# Side-chain replacements in an antibody Fv modelled against a Coniochaeta protein

The target was an AA1-like domain-containing protein from Coniochaeta sp. 2T2.1.

Target sequence: MHFLTITTTAALLAVLASAAPAPTAKRVAQRTPPQVTLTYTGAADTFFAVSVYADGQPYTIEDNLSVTYVSSNAPAGVTCTSTGIDGSVTVNYGPQEFVPIGPPQTQVEVTCSSY

Starting Fv, numbered sequentially along VH and along VL: VH: QVQLPESGPRLVKPSETLSLTCSVSGESVTGSDSFWIWIRQHPGKGLEWIGNILLWRRANYSPSLKTRLTISIDTSKNQFYLRLNSATAADTAVYYCARASIQIKDRGLAGYAMDVWGQGTTVTVSS VL: DIVMTQSPLSLPVTPGEPASISCRSSQSLVRSNGNIQVDWYLQKPGQSPQLLIYLVSNRFSGVPDRFSGSGSGTYFTLKISRVEAEDVGVYYCMQNRQSPYTFGQGTKVEIK

Modelled complex:
Amino acid sequence: MHFLTITTTAALLAVLASAAPAPTAKRVAQRTPPQVTLTYTGAADTFFAVSVYADGQPYTIEDNLSVTYVSSNAPAGVTCTSTGIDGSVTVNYGPQEFVPIGPPQTQVEVTCSSY
Amino acid sequence: QVQLPESGPRLVKPSETLSLTCSVSGESVTGSDSFWIWIRQHPGKGLEWIGNILLWRRANYSPSLKTRLTISIDTSKNQFYLRLNSATAADTAVYYCARASIQIKDRGLAGYAMDVWGQGTTVTVSS
Amino acid sequence: DIVMTQSPLSLPVTPGEPASISCRSSQSLVRSNGNIQVDWYLQKPGQSPQLLIYLVSNRFSGVPDRFSGSGSGTYFTLKISRVEAEDVGVYYCMQNRQSPYTFGQGTKVEIK
């Protein structure tokens, strides 16, 4: 199972540090974020894929292929941002295929979020 | 349920064009996570990948066939096609279309595998 | 081109007994992230191929658990823990690490 439970813990410790009773544990809605596949394509149609949750958390990309495109199967309303080793920043808005990475380089991180 | 029937002429004369259609039902050919693939199998032999369309948009061809081969999609008919020019007897085979979809092993580890295949169509190249 | 070499090419089996098929690649199939893109397919008599195992060792949906895959580097194995009559056919390994994608020659499994 590749889904992550999003737990948002507000830092209400300042309230607790004022010696008030533990006034609120944040109620975190249990939900499974969408799972998104990113396909990274390089020369000679070589490629690799990663699968990540759209939970706003960075995922480290460990494939060192120099890539020229990124494709996403994310649903509408989910945005994925890929960051390259030489500073590229590439954004897929919802499902978008073959978004160019400029210039070709290894990608090191991707973050997907549904705002 | 996705189905991929192949169709086209069963007999092709040498030097003419071998043309096949894969009709996709149960899924859009423009899906953002699908590869559409042609595989062939010569009589009594194993399987040979001959080409695909990567994420419905980019054609990728076997180097041995690249100068004669075109693979294309018609999104309005939900079909993809094989066109092999200058056919010879060596092109006699059963031709399969297939869909590769993403298969997830682990968070961060995924790959494409051919999870749907057509029934195959026999093409003979002969006078 | 990456050559996939299967052994044996013919495998007569007795129902209820185990079977093992090997597949050797001419070069390492390991990606820099550790992933290995090797699949196994079965073509039953008169049928189209069907996916059994993806990414070396993962059973595709609906595939019985008597099928298992393993391997690393250049050497990969498909095992059937107890062969059943419905398991006859030709088994193919495939690499899709790099184009051109290539299959092994096939291993014909039949009841003896």

All structures and binding effects described here were predicted by computation, and none was measured.

## VH Arg107Lys and VL Arg31Asp

Combining VH Arg107Lys with VL Arg31Asp greatly reduced predicted binding, and the starting Fv remained the parent sequence. VL Arg31, in CDR-L1, had packed against target Phe48 and formed a salt bridge with Asp63, whereas VH Arg107, in CDR-H3, only grazed the target. The mutant could not be placed with confidence, so its contacts were unknown. An aspartate facing Asp63 would turn attraction into repulsion, making the VL replacement the likelier cause.

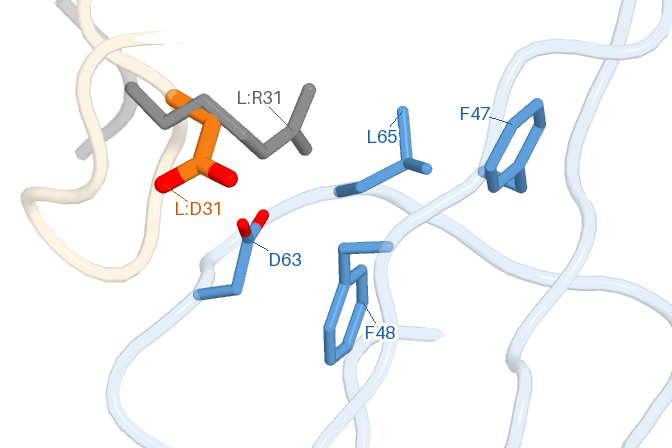
VL Arg31Asp is overlaid on the parent pose near target Phe47, Phe48, Asp63 and Leu65, with the old side chain gray, the new one orange and target residues blue. The close-ups each come from a single predicted structure, whose polar contacts are dashed; the text goes by what most predictions agree on, which may be fewer bonds.

## VH Arg58Tyr and VL Tyr101Met

The mutant carrying VH Arg58Tyr and VL Tyr101Met scored far below the parent sequence in predicted binding and was discarded. VH Arg58, in CDR-H2, had paired with target Asp45 while lying against Phe98. VL Tyr101, in CDR-L3, had lightly touched Asp45 and Phe47. No reliable pose emerged. Tyrosine could pack against a ring but could not supply arginine's charge, so the missing salt bridge was a plausible explanation.

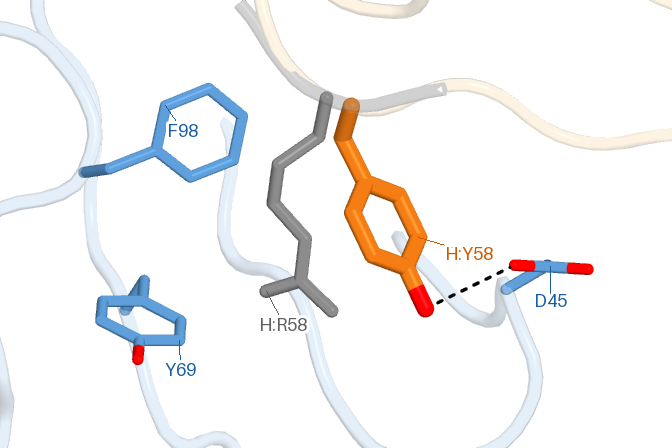
VH Arg58Tyr is shown with target Asp45, Tyr69 and Phe98.

## VH Phe35Leu and Ile102Tyr

Together, VH Phe35Leu and Ile102Tyr were expected to reduce affinity sharply, and neither was kept. Phe35, in CDR-H1, had rested on target Phe47, and Ile102, in CDR-H3, on Thr37, both strand residues. The mutant's position was uncertain. Leucine removed an aromatic ring while tyrosine added bulk that may have crowded the strand, and the two effects could not be separated.

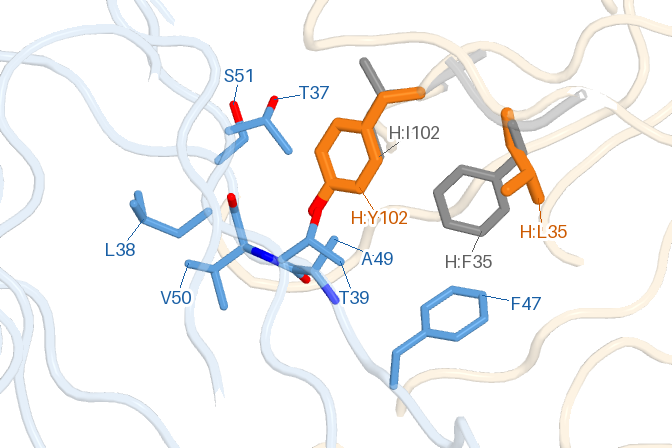
VH Ile102Tyr and Phe35Leu are overlaid on the parent pose near target Thr37, Thr39 and Phe47.

## VH Phe35Asp and Tyr112Met

With VH Phe35Asp and Tyr112Met, predicted binding was again greatly reduced, leaving the parent sequence in place. Both original rings had packed against target Phe47, and Tyr112, in CDR-H3, had also hydrogen-bonded to Thr39. The mutant lacked a dependable pose. A carboxylate is costly to bury beside a phenyl ring, and methionine has no hydroxyl, so both replacements probably suited this patch poorly.

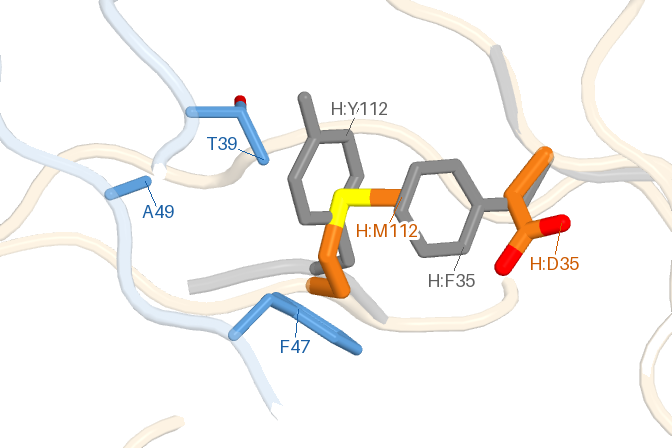
VH Tyr112Met and Phe35Asp are overlaid on the parent pose near target Thr39, Phe47 and Ala49.

## VH Lys105Gln and Asp106Thr

The neighboring replacements VH Lys105Gln and Asp106Thr reduced predicted binding and were dropped. Neither CDR-H3 residue had touched the target consistently, and the mutant could not be positioned reliably. The contacts therefore offered no explanation, although removing the two charges might have altered the loop's shape.

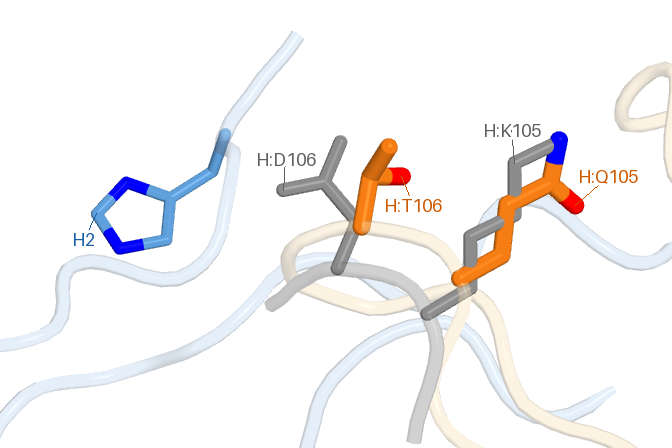
VH Lys105Gln and Asp106Thr are shown with target His2.

## VH Ile104Leu and VL Gln37Asn

Pairing VH Ile104Leu with VL Gln37Asn put predicted binding far below that of the parent sequence, which was retained. VH Ile104, in CDR-H3, had packed against target Ser51, while VL Gln37, in CDR-L1, had brushed Phe47. No trustworthy arrangement was found for the mutant. Although both replacements were conservative, leucine branches farther from the backbone and asparagine has a shorter reach, and either might have spoiled a close fit.

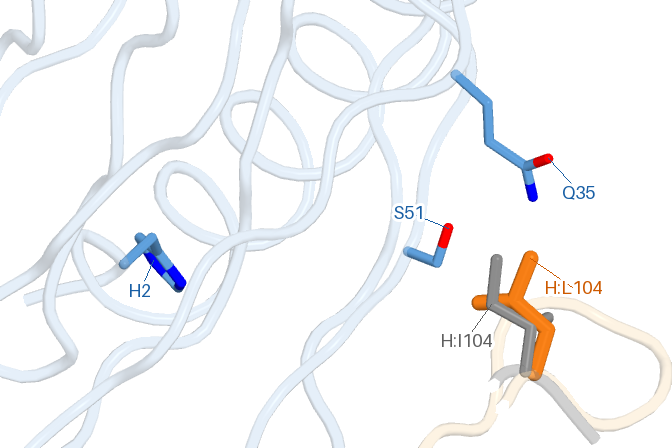
VH Ile104Leu is shown with target His2, Gln35 and Ser51.

## VH Phe35Arg and Trp56Arg

Introducing VH Phe35Arg and Trp56Arg was expected to reduce affinity, and the mutant was set aside. Phe35 had contacted target Phe47, and Trp56, in CDR-H2, had lain against Glu97. Arginine might in principle have paired with that glutamate, but no convincing pose was obtained. As with aspartate, placing a charge at VH position 35 may have disturbed the nonpolar packing around Phe47.

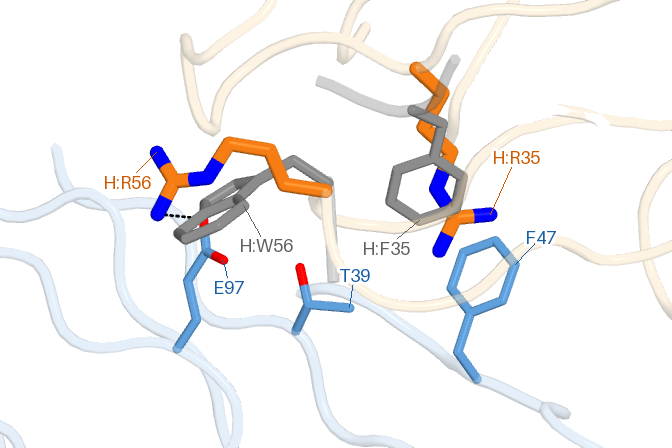
VH Phe35Arg and Trp56Arg are shown with target Thr39, Phe47 and Glu97.

## VH Asp33Asn and VL Asn33Ser

VH Asp33Asn combined with VL Asn33Ser improved predicted binding, and this mutant became the parent sequence. Both positions kept their partners: VH Asn33, in CDR-H1, packed against target Asn73, and VL Ser33, in CDR-L1, against Glu62 and Asp63. Elsewhere, VH Arg107 came to rest on target Tyr53, and VL Ser32 gained a hydrogen bond to the Glu62 backbone. The smaller serine may have let its loop settle closer, and removing a negative charge may have suited an acidic target surface, but neither replacement was tested alone.

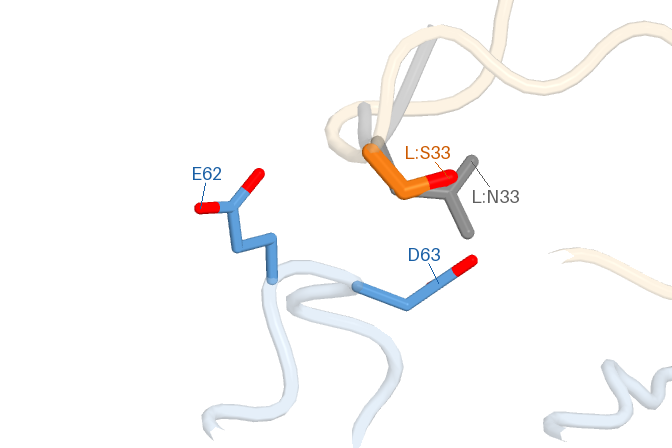
VL Asn33Ser is shown with target Glu62 and Asp63.

## VH Ile37Thr and VL Ser33Asn

A mutant bearing VH Ile37Thr and the reversion VL Ser33Asn scored far below the new parent sequence in predicted binding and was rejected. VL Ser33 had contacted target Glu62 and Asp63, VH Ile37 had made no lasting target contact, and the mutant's placement was unresolved. Because the starting Fv had accommodated VL Asn33, the polar threonine may have contributed by weakening packing within the antibody.

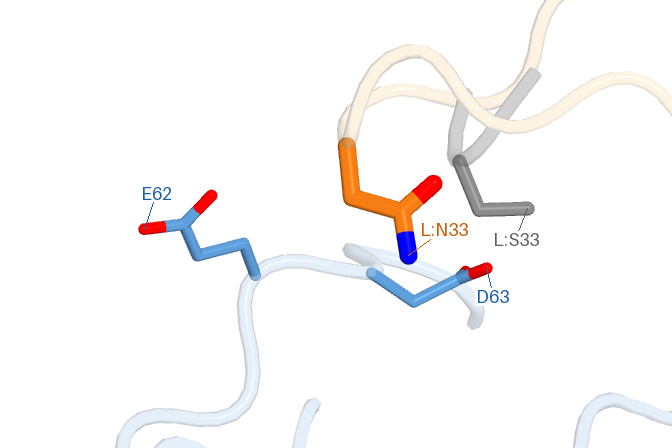
VL Ser33Asn is shown with target Glu62 and Asp63.

## VH Leu54Asn, VH Trp56Arg and VL Arg31Glu

The combination of VH Leu54Asn, VH Trp56Arg and VL Arg31Glu greatly reduced predicted binding and was not carried forward. VH Leu54, in CDR-H2, had packed against target Phe98, while VH Trp56 by then only skimmed Glu97. VL Arg31 had still engaged Phe48 and Asp63. Without a reliable pose, the cause remained uncertain, but a second acidic residue at VL position 31 had now accompanied a large loss, consistent with repulsion from Asp63.

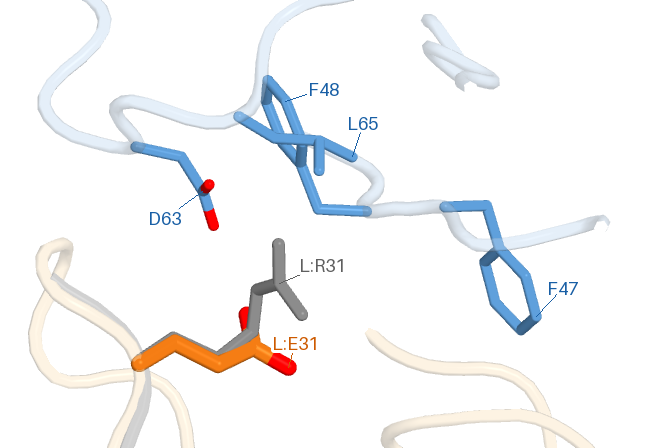
VL Arg31Glu is overlaid on the parent pose near target Phe47, Phe48, Asp63 and Leu65.

## VH Ser32Leu, VH Leu109Tyr and VL Ser33Arg

VH Ser32Leu, VH Leu109Tyr and VL Ser33Arg were together expected to enhance affinity, and all three entered the parent sequence. In CDR-H1, Ser32 had packed only against target Asn73, whereas the larger leucine also reached Pro95, Gln96 and Glu97. In CDR-H3, Leu109 had lacked a stable contact. Tyrosine there packed against target Phe48, Val50 and Asp63 and hydrogen-bonded to the backbone of Glu62 and Asp63, its ring and hydroxyl apparently suiting a site where a nonpolar strand met a polar loop. VL Arg33 replaced serine's simple packing with a salt bridge to Glu62.

Nearby, VH Ala110 formed a backbone hydrogen bond with target Ala49. VL Arg31 gave up packing on Phe48 but bonded to the Phe47 backbone, while VL Ser32 lost its bond to the Asn64 backbone. Since every replacement made new interactions, the gain could not be assigned to one.

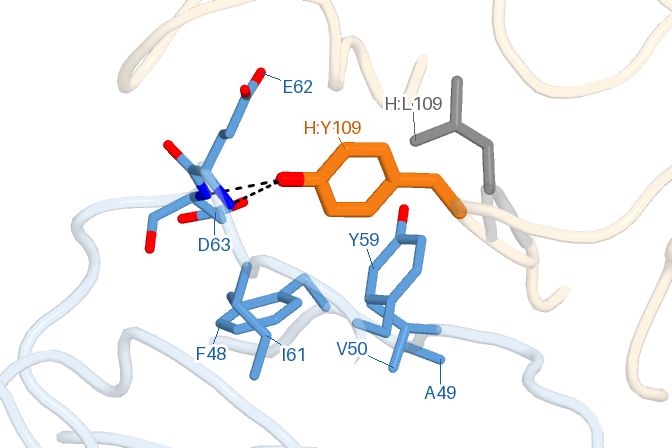
VH Leu109Tyr is shown with target Phe48, Val50, Glu62, Asp63 and their neighbors.

## VH Trp56Tyr and VL Gln98Phe

Predicted binding was reduced in the mutant with VH Trp56Tyr and VL Gln98Phe, so the parent sequence stood. Both positions had previously made only glancing contact. VH Tyr56 now packed against and hydrogen-bonded to target Glu97, and VL Phe98, in CDR-L3, packed against Thr46. However, VL Arg31 lost its salt bridge to Asp63, its bond to the Phe47 backbone and its packing on Leu65. Although VL Arg97 took over the pairing with Asp63, the local gains seemed insufficient to offset this rearrangement.

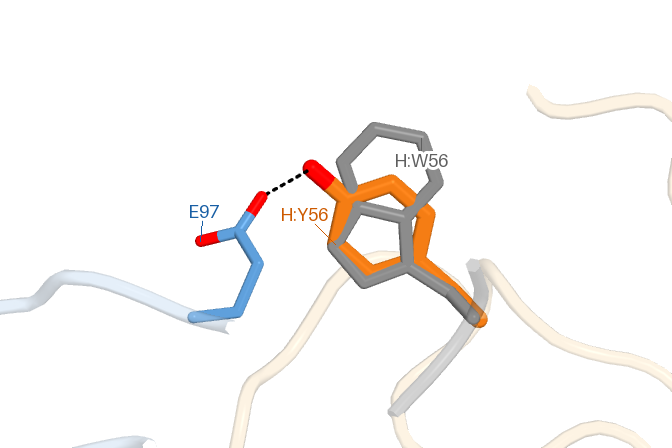
VH Trp56Tyr is shown with target Glu97.

## VH Phe35Leu, Asn60Gln and Tyr109Ile

With VH Phe35Leu, Asn60Gln and Tyr109Ile, the Fv scored below the parent sequence in predicted binding, and the replacements were abandoned. Leu35 preserved packing on target Phe47, showing that this contact did not strictly require a ring. Gln60, in CDR-H2, packed against Asp45 and bonded to its backbone, where the shorter asparagine had scarcely reached. Ile109, however, kept none of tyrosine's contacts, and the backbone bond between VH Ala110 and target Ala49 disappeared. Isoleucine thus resembled the original leucine, suggesting that aliphatic side chains at position 109 lacked the necessary reach and hydroxyl.

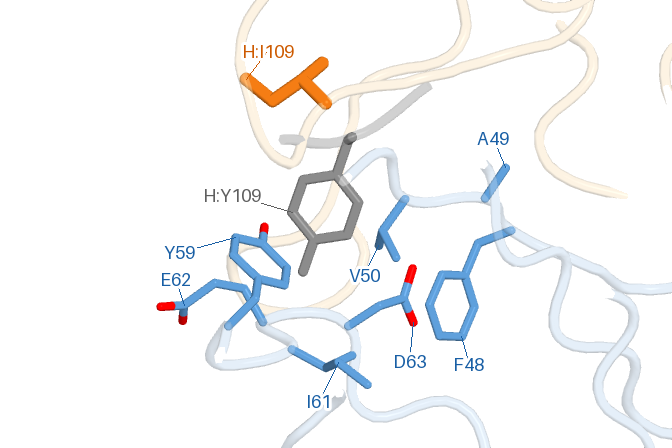
VH Tyr109Ile is shown with target Phe48, Val50, Glu62, Asp63 and their neighbors.

## VH Asn33Thr and VL Tyr101Asn

The pair VH Asn33Thr and VL Tyr101Asn was expected to reduce affinity substantially and was not adopted. VH Asn33 had hydrogen-bonded to target Asn73, whereas threonine merely packed against it. VL Tyr101 had by this stage bonded to the Asp45 backbone and packed against Phe47, but asparagine made no persistent contact. VL Asn96 also left Phe47, and VH Leu54 left target Phe98. Both new side chains were probably too short to maintain the earlier bonds.

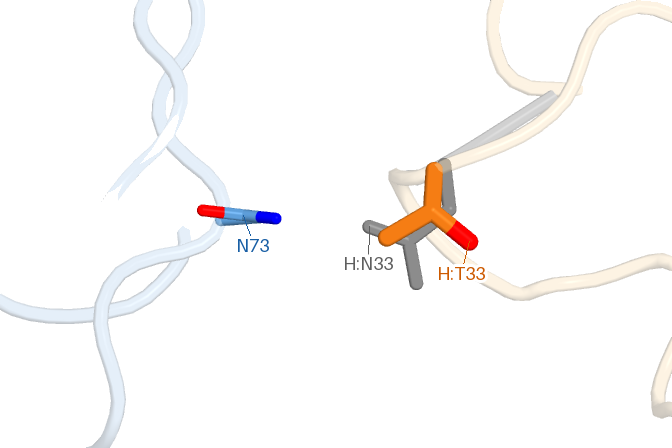
VH Asn33Thr is shown with target Asn73.

## VH Asn60Leu and VL Asn96Tyr

Combining VH Asn60Leu with VL Asn96Tyr improved predicted binding, and both were retained. VH Leu60, like asparagine, only grazed target Ala44 and Asp45. VL Tyr96, in CDR-L3, packed against Phe47 as its predecessor had, perhaps offering a broader nonpolar surface. Meanwhile, VH Leu54 lost its packing on target Phe98, VH Tyr112 its packing on Thr39, and VL Tyr101 its bond to the Asp45 backbone. The contacts alone did not account for the improvement.

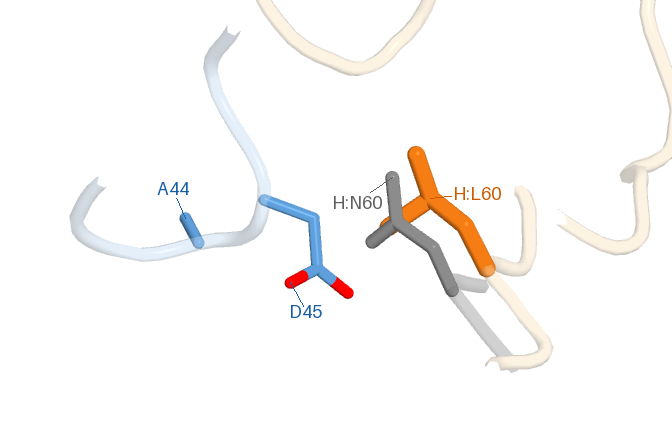
VH Asn60Leu is shown with target Ala44 and Asp45.

## The resulting Fv and the target's preferences

This last mutant was the best overall, with a confidently modelled interface and predicted binding far above that of the starting Fv. It carried VH Ser32Leu, Asp33Asn, Asn60Leu and Leu109Tyr, together with VL Asn33Arg and Asn96Tyr.

Final sequence: VH: QVQLPESGPRLVKPSETLSLTCSVSGESVTGLNSFWIWIRQHPGKGLEWIGNILLWRRALYSPSLKTRLTISIDTSKNQFYLRLNSATAADTAVYYCARASIQIKDRGYAGYAMDVWGQGTTVTVSS VL: DIVMTQSPLSLPVTPGEPASISCRSSQSLVRSRGNIQVDWYLQKPGQSPQLLIYLVSNRFSGVPDRFSGSGSGTYFTLKISRVEAEDVGVYYCMQYRQSPYTFGQGTKVEIK

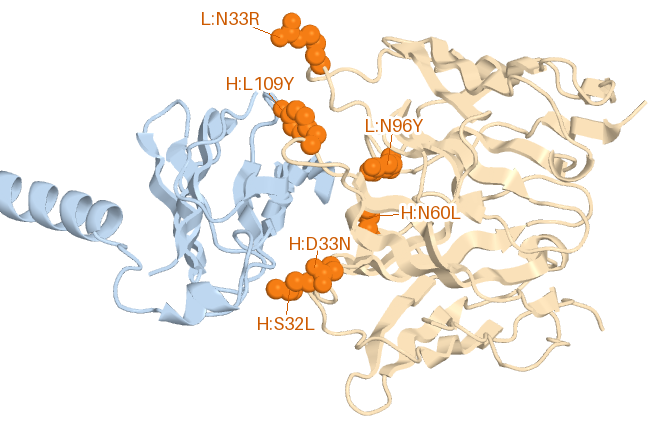
The final complex is shown with the target pale blue, the Fv pale orange and side chains differing from the start as orange spheres.

The predictions favored aromatic side chains around target Phe47, supplied by VH Phe35, VH Tyr112 and VL Tyr96, with Tyr112 also bonding to Thr39. CDR-H3 lay along the same strand, with VH Gly108 and Ala110 making backbone bonds to target Ser51 and Ala49, and VH Tyr109 spanning the gap to the Glu62–Asp63 loop. Arginines suited the target's acidic residues: VL Arg31 at Asp63, VL Arg33 at Glu62, VH Arg58 at Asp45 and VH Arg57 at Glu97. Near target Asn73, the preferred combination was a hydrogen-bonding asparagine at VH position 33 and a space-filling leucine at 32.

Although replacements were always tested in combination, the predictions argued against acidic residues at VL position 31, charges at VH position 35, and giving up VH Arg58 or the tyrosines at VH 109, VH 112 and VL 101. They also disfavored reshaping VH Ile102 and Ile104, and adding peripheral contacts at the expense of those made by VL Arg31.